# Design review: a minibinder against a Ktedonobacterales alanine acetyltransferase

The starting design was a 64-residue helical minibinder that could not be placed with confidence on its target, an alanine acetyltransferase from Ktedonobacterales. Effects on binding were inferred from models of each complex, so structures and outcomes alike were computed, not measured.

Target sequence, possibly a single domain of the protein: MIRGEKIYLRPLKRIDVAYLQKYFENPEVMSEFNFFGFHGSEGIEQEFNKNGFISDTYTRLAVVTHSEQIVGMVDYRPVRHGPGQGNIAYFFGIELAKEHRGLGYGTEAHKLLVRYLFATYPIVRIETLTDSENKAEQRTLEKSNFTREGIMRQSQWRKGAWHDMVLYSILRQEQPELG

Starting binder: MKFNMSPLSQFEYIYLYGENGLFDEEEEAEARERLRELYDYLTKTMGYRFSPEQERFIERFLSR

Modelled complex:
């Protein structure tokens, strides 16, 4: 179950695509740390039509309040650190709309997604990156039992510049208690 | 049904759609039949162990 006290995670519905298109077209409402010059709304709708954003290589889920208001999204994909199935970890991202931040939704989304990925995949490691200047996300990750592993210098191109990213991970034996 | 995915990703699709009531009647019947095949393959051939939450979903979904 991907349900928490404040929010739950679910597949995108078509109505969510329209909301996300508007959100992604407006860099003033996206986190400055996650704006990569996303392309127009047609690309999002076309990808949704293929598989609802559920696939072997990339999955996206809506972050939704229990009153059915979409407040953001999560995504995840496998990453390979060596040959064979035993060397796969999962990498994720979380993005909340500006007006829905500071309400505990991000912390809960992190915990739910970690629980879901470990329950679903035979993996021992989950990873994420956040900008070295994104102190709020760093604090959220540390409160969620993630370990800071280091700085990946100039590893992400965004808004015409290279940015330092901080690598965080959580291991299966470290996951928080199920709530 | 979208079956050009790995067996585990097919289960994920069925689980996420099924838990959220996103299948229509025809899709649900097809998903149920596929889930039976996936369960046998993943547990008996691949040695996969589902979580207790996933097992509860499988039991409920297949009993419909």
């Amino acid at each position: 179950m991907i349900r928490g006290e404040k929010i739950y995670l679910r597949p995108l519905k078509r109505i969510d695509v329209a909301y996300l298109q508007k959100y992604f077209e407006n860099p003033e409402v996206m986190s400055e740390f996650n704006f990569f010059g996303f392309h127009g709304s047609e690309g999002i709708e076309q990808e949704f039509n293929k598989n609802g954003f559920i696939s072997d290589t990339y999955t996206r889920l809506a972050v939704v309040t229990h009153s059915e208001q979409i407040v953001g999204m999560v995504d995840y994909r496998p990453v390979r650190h060596g040959p064979g199935q035993g060397n796969i970890a999962y990498f994720f991202g979380i993005e909340l709309a500006k007006e829905h931040r500071g309400l505990g939704y991000g912390t809960e989304a992190h915990k739910l997604l970690v629980r879901y990925l470990f329950a679903t995949y035979p993996i021992v490691r989950i990873e994420t990156l956040t900008d070295s200047e994104n102190k709020a996300e760093q604090r959220t990750l540390e409160k969620s039992n993630f370990t800071r592993e280091g700085i990946m210098r100039q590893s992400q191109w965004r808004k015409g510049a290279w940015h330092d990213m901080v690598l965080y991970s959580i291991l299966r034996q470290e996951q928080p208690e199920l709530g | 049904m979208k079956f050009n995915m790995s067996p585990l990703s097919q289960f994920e699709y069925i689980y996420l759609y099924g838990e959220n009531g996103l299948f229509d009647e025809e899709e649900e019947a097809e998903a149920r039949e596929r889930l039976r095949e996936l369960y046998d393959y993943l547990t008996k051939t691949m040695g996969y162990r589902f979580s207790p939450e996933q097992e509860r979903f499988i039991e409920r979904f297949l009993s419909r």

Each mutant was made from the current lead, the best design up to that point, and compared with it. All mutations were in the binder.

## Helix 3 and the loop before it

Q54M, in helix 3, was predicted to be advantageous. The binder now took up a defined position in which its M54 lay against target Y116, A119 and T120. A flexible, nonpolar side chain probably suited the ring and methyl groups of this target helix better than a polar amide did. The mutant became the current lead.

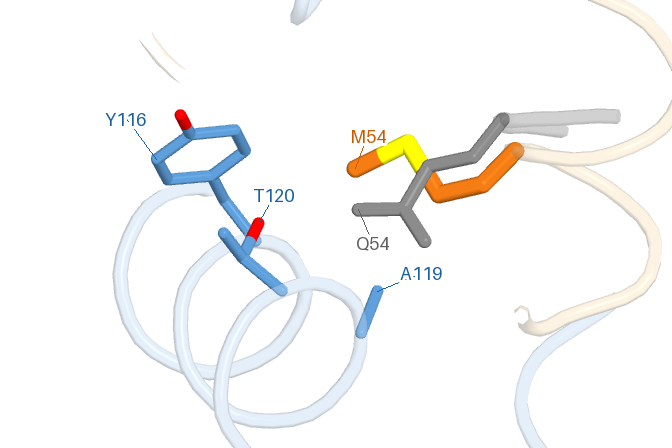
Q54M beside target Y116, A119 and T120, with the old side chain in gray, the new one in orange and target residues in blue. Each close-up shows one of several predicted models, with close polar atoms joined by dashes; the text follows the consensus of the predictions, so the two can differ.

Y48H, in the loop before helix 3, made the modelled interaction much weaker. The tyrosine had hydrogen-bonded to the backbone of target T120 and rested against target P122, whereas the histidine mutant had no reliable placement. Histidine is shorter and may have been unable to reach that backbone. Y48 was kept.

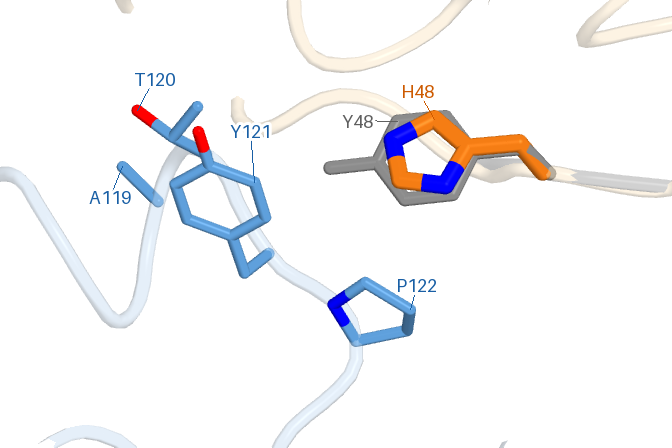
Y48H overlaid on the earlier design's pose, with target A119, T120, Y121 and P122.

## Helix 1 and the target's tyrosines

S9F and E12I in helix 1, combined with Y48H, came out behind in the prediction and were dropped. Binder S9 had formed a hydrogen bond with target D56, while binder E12 had nestled among target Y76, Y116 and Y121 and hydrogen-bonded to each. The mutant's position was uncertain. An isoleucine side chain cannot accept hydrogen bonds, but it could not be singled out, since Y48H alone had already been unfavorable.

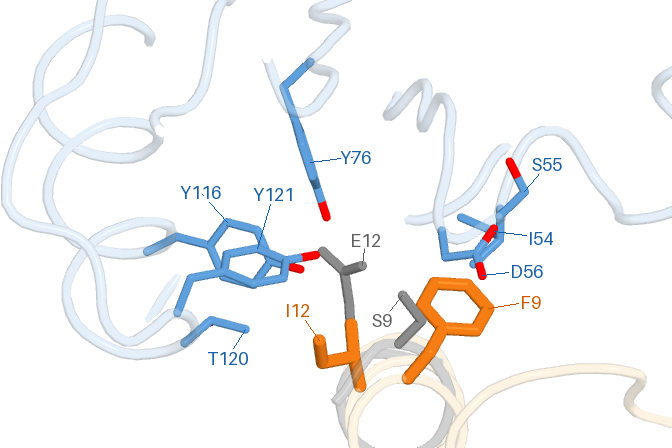
E12I and S9F, with target I54, S55, D56, Y76, Y116 and Y121.

E12D alone was predicted to be severely damaging. It preserved the charge but shortened the side chain by one methylene, and the model no longer settled on a binding mode. This suggested that the exact placement of the carboxylate among target Y76, Y116 and Y121 mattered. The current lead retained glutamate.

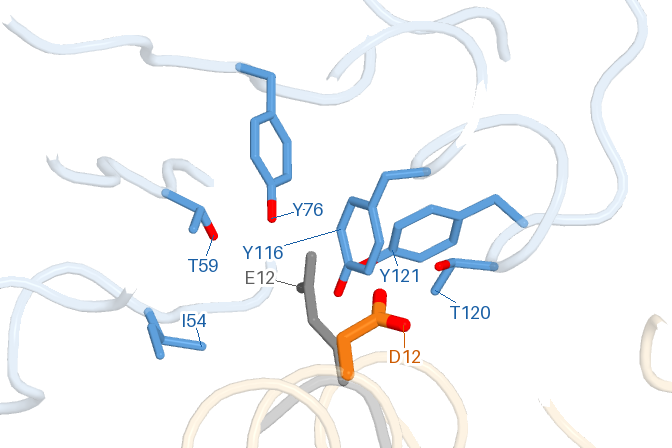
E12D superimposed on the earlier design's pose, with target Y76, Y116, T120 and Y121.

L16M in helix 1, paired with the loop mutation Y48K, was expected to hurt badly. Binder L16 had sat against target P11, L61 and Y116, but the mutant could not be positioned reliably. Methionine may have fitted that nonpolar patch less snugly, and lysine lacked the ring and hydroxyl that binder Y48 had presented to target P122 and T120. Either could have been responsible, and neither was kept.

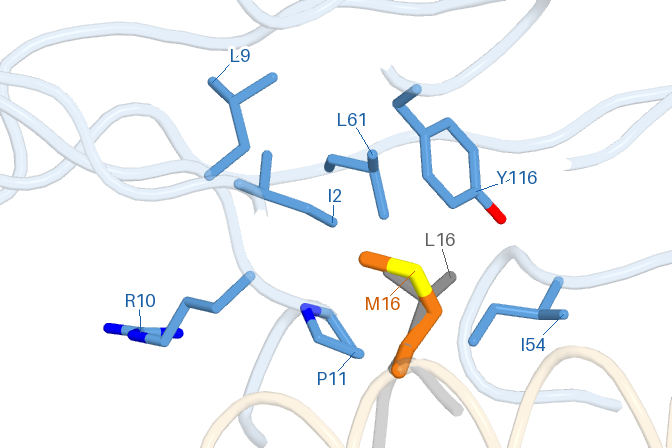
L16M, with target I2, P11, L61 and Y116.

## Beside the target's N-terminus

A mutant combining E12D and E19D in helix 1 with M54R in helix 3 gave a weaker modelled interaction. Here binder D12 kept the hydrogen bonds to the target tyrosines, so aspartate could reach them, although its packing shifted from target Y76 and Y121 toward T120. Binder E19 had lacked a steady partner, but D19 bonded to the backbone of target M1, as did binder Y15. Binder R54 exchanged the methionine's nonpolar contacts for a hydrogen bond to target T120, and binder Y48 lost touch with target P122. The new polar contacts may not have made up for the lost packing, and the mutant was set aside.

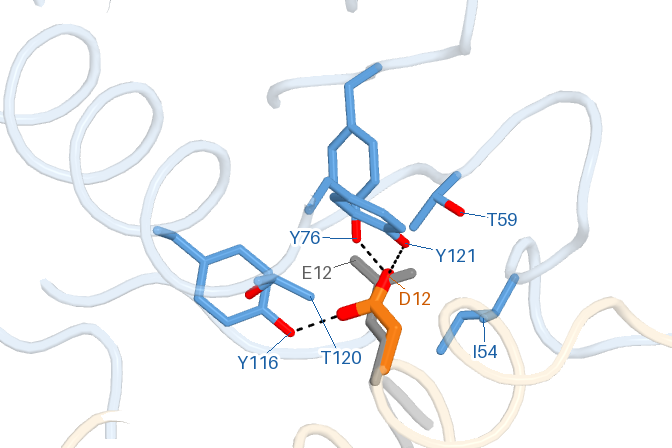
E12D, with target I54, Y76, Y116, T120 and Y121.

L16F with E19D, both in helix 1, fell far behind in the prediction and was discarded. No dependable binding mode emerged. Since binder E19 had no lasting contact to lose, the likelier cause was a phenylalanine too bulky for the space leucine had occupied against target P11, L61 and Y116, though the mutations were not separated.

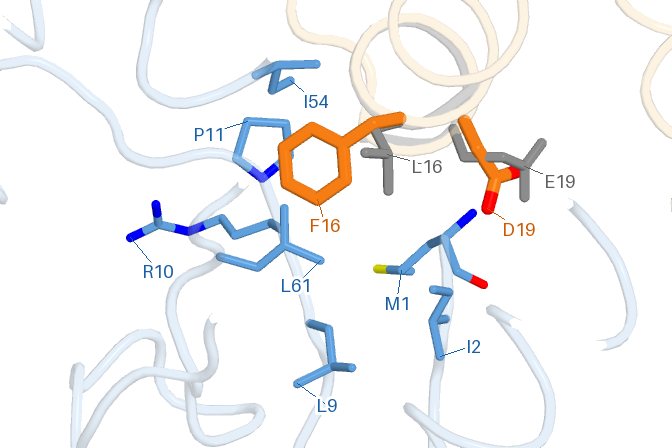
L16F and E19D laid over the earlier design's pose, with target M1, I2, P11 and L61.

E19L in helix 1 and E53Q in helix 3 were together predicted to be neutral. Binder L19 only grazed target M1. Where binder E53 had brushed target R115, Q53 lay against target M1 and hydrogen-bonded to its backbone. That gain may have been offset elsewhere, as binder E12, L16 and M54 lost packing against target Y121, L61 and Y116, respectively. The current lead was unchanged.

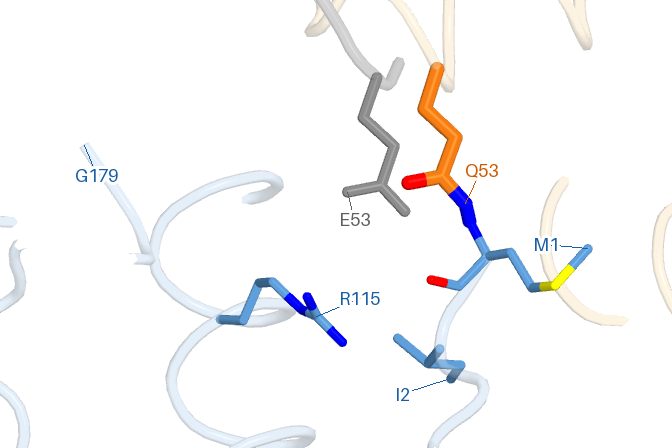
E53Q, with target M1, I2 and R115.

## The target loop around D56

The modelled interaction became much stronger with N4D and M5G in the binder's opening loop and S9V in helix 1. Binder V9 gave up serine's hydrogen bond to target D56 and instead fitted against target I54, S55 and D56. Binder M5 had covered target I54 and S55, whereas G5 merely skimmed D56, and position 4 traded a glancing contact with target D56 for one with K50. Binder E12 and Y48 both gained packing against target T120, while some packing against target Y76, Y116 and P122 was lost. Valine plausibly took over the surface that methionine vacated and let the helix seat better, but no mutation was isolated. All three passed into the current lead.

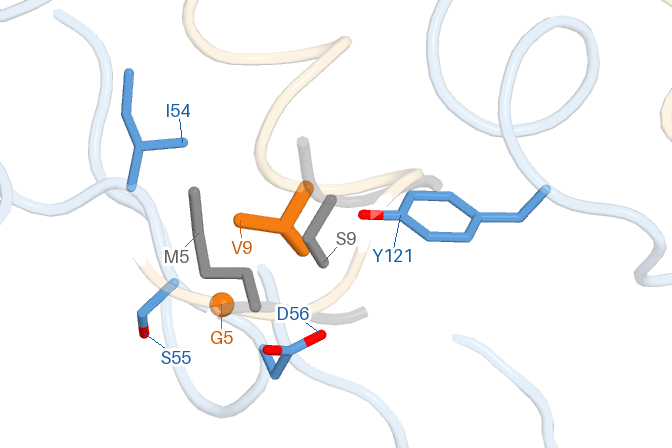
S9V and M5G, with target I54, S55, D56 and Y121.

S6H, just before helix 1, was predicted to be strongly deleterious. Binder S6 had held target D56 through both backbone and side-chain hydrogen bonds, and with histidine the binder's placement became uncertain. A small hydroxyl can grip a carboxylate alongside the backbone amide, an arrangement the larger ring probably could not reproduce. Serine stayed.

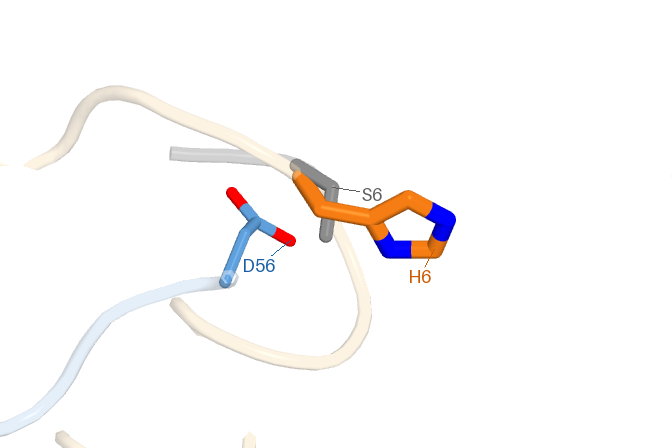
S6H overlaid on the earlier design's pose, with target D56.

V9L, together with L22D in the loop after helix 1, left the modelled interaction far weaker. Binder V9 had lain along target I54, S55 and D56, and binder L22 against target P11, but the mutant found no settled position. Leucine may have crowded the target loop, or aspartate may have been a poor neighbor for the nonpolar proline. Neither was carried forward.

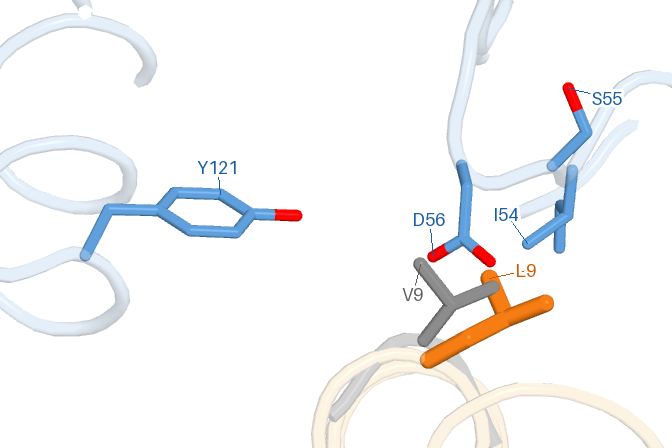
V9L, with target I54, S55, D56 and Y121.

## The surfaces around target A119 and I54

M46K in helix 2 and S51D in the loop before helix 3 came out ahead in the prediction. Binder position 46 made no consistent target contact before or after. Binder S51 had only just reached target M1 and A119, whereas D51 rested against both, and binder M54 regained its contact with target Y116. Aspartate often stabilizes the start of a helix and may have steadied helix 3, although an indirect contribution from K46 could not be excluded. The pair joined the current lead.

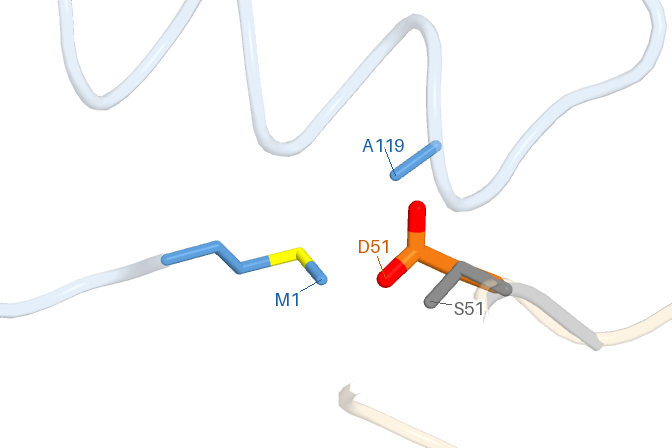
S51D, with target M1 and A119.

Y13H in helix 1 with Y48L in the loop was predicted to be highly damaging. Binder H13 still met target I54, as the tyrosine had. Binder L48, however, lost the hydrogen bonds to the backbone of target A119 and T120 and made only a faint contact with target P122, while binder D51 came away from target M1. The missing hydroxyl at position 48 was the more likely cause, consistent with Y48H. Both tyrosines were retained.

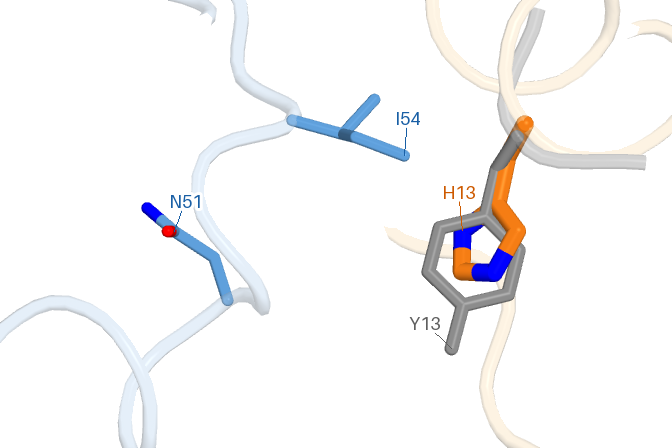
Y13H, with target N51 and I54.

Y13E and Y15N in helix 1, plus D51E in the loop, were expected to hurt greatly. Binder Y13 had covered target I54, binder Y15 had leaned on target I2 and Y116, and binder D51 had adjoined target M1 and A119. The mutant had no trustworthy placement, perhaps because polar side chains could not replace aromatic rings on these largely nonpolar surfaces. The individual effects were unresolved, and all were dropped.

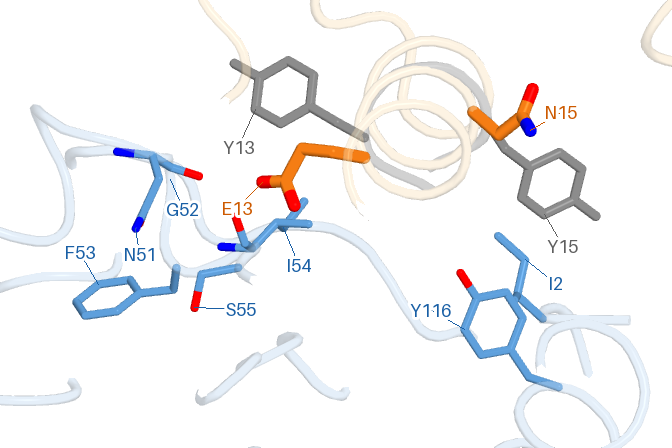
Y15N and Y13E superimposed on the earlier design's pose, with target I2, I54 and Y116.

## The end of helix 1 and the target's first strand

With L16P, the modelled interaction weakened sharply. Binder L16 had been surrounded by target I2, P11, L61 and Y116, and the proline mutant could not be located with confidence. Proline offers less nonpolar reach and lacks the amide hydrogen a helix needs, so it probably disturbed both the packing and helix 1 itself. Leucine remained.

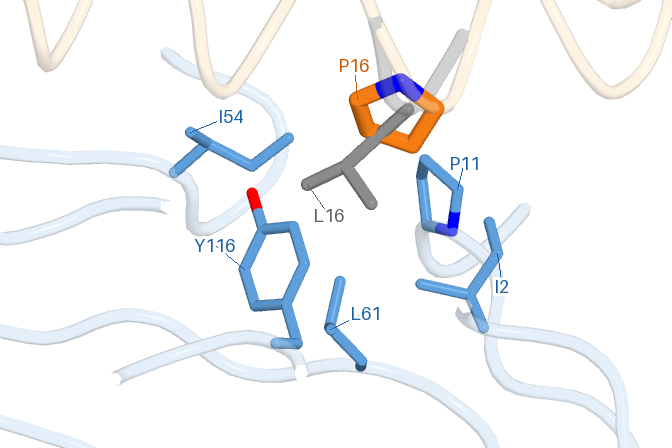
L16P laid over the earlier design's pose, with target I2, P11, L61 and Y116.

N20V, at the end of helix 1, came out far behind in the prediction and was not kept. The asparagine had hydrogen-bonded to target R3 and lain against target R10, whereas the mutant's binding mode was ill defined. Valine has no side-chain oxygen to accept a hydrogen bond from arginine, which may explain the loss.

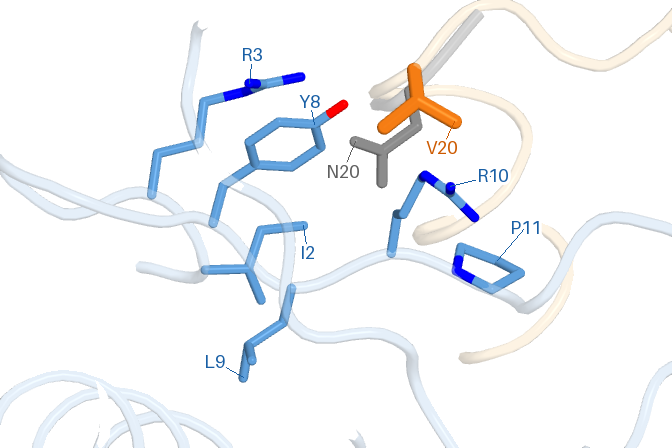
N20V overlaid on the earlier design's pose, with target R3, Y8, R10 and P11.

## Helix 3 beside target M1 and R115

E53R and M54L, both in helix 3, were predicted to be tolerated, with little net change. Binder R53 stayed against target M1 but lost glutamate's hydrogen bond to its backbone and brought a positive charge close to target R115. Binder L54 kept the contact with target M1 but not those with Y116 and T120. Elsewhere, binder E12 regained packing against target Y76 and binder Y48 lost it against target T120. These mostly unfavorable changes did not explain the even result. The mutations were not adopted.

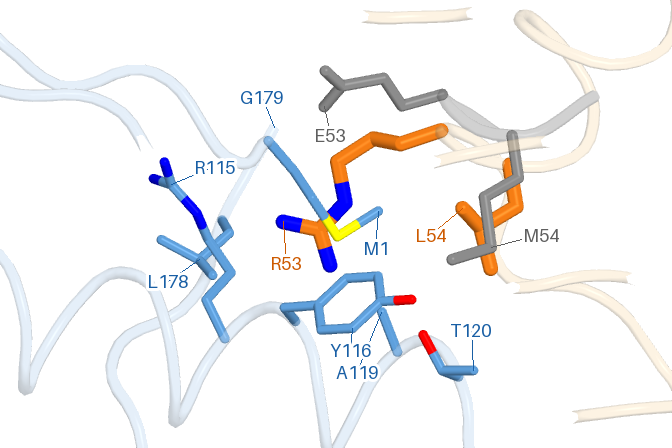
E53R and M54L, with target M1, R115, Y116 and T120.

## The whole interface

The best design overall carried N4D, M5G, S9V, M46K, S51D and Q54M. It came out far ahead of the start in the prediction, with a confidently modelled interface.

Final binder: MKFDGSPLVQFEYIYLYGENGLFDEEEEAEARERLRELYDYLTKTKGYRFDPEMERFIERFLSR

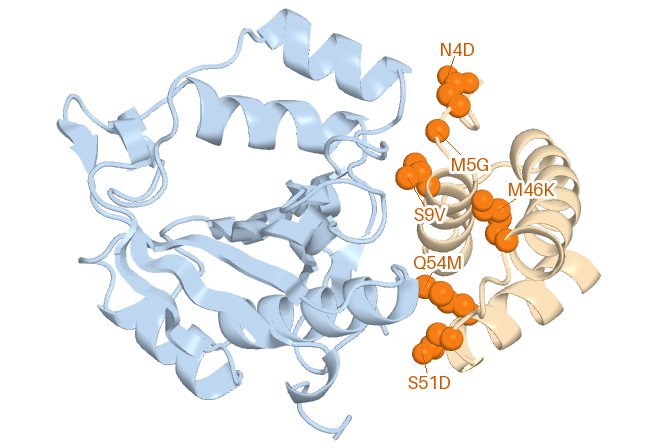
The final complex, with the target in pale blue, the binder in pale orange and side chains that differ from the start as orange spheres.

The predictions favored a binder that laid a largely nonpolar helix across the target: valine at position 9 against target I54 to D56, leucine at 16 against target I2, P11, L61 and Y116, and tyrosines at 13 and 15 alongside. Binder L8, Y17 and L22 extended that surface, though none was varied alone. The preferred polar anchors were serine at 6 for target D56, glutamate at 12 for target Y76, Y116 and Y121, asparagine at 20 for target R3, and tyrosine at 48 for the backbone of target A119 and T120.

Around helix 3, the models favored a nonpolar residue at binder position 54 and, in combination with K46, aspartate at 51, while positions 19 and 53 appeared more permissive. They disfavored shortening binder E12, replacing binder Y48, or putting histidine at 6, proline at 16 or valine at 20. Combinations that enlarged position 9, reshaped position 16 or put polar side chains on the nonpolar face were also predicted to weaken binding.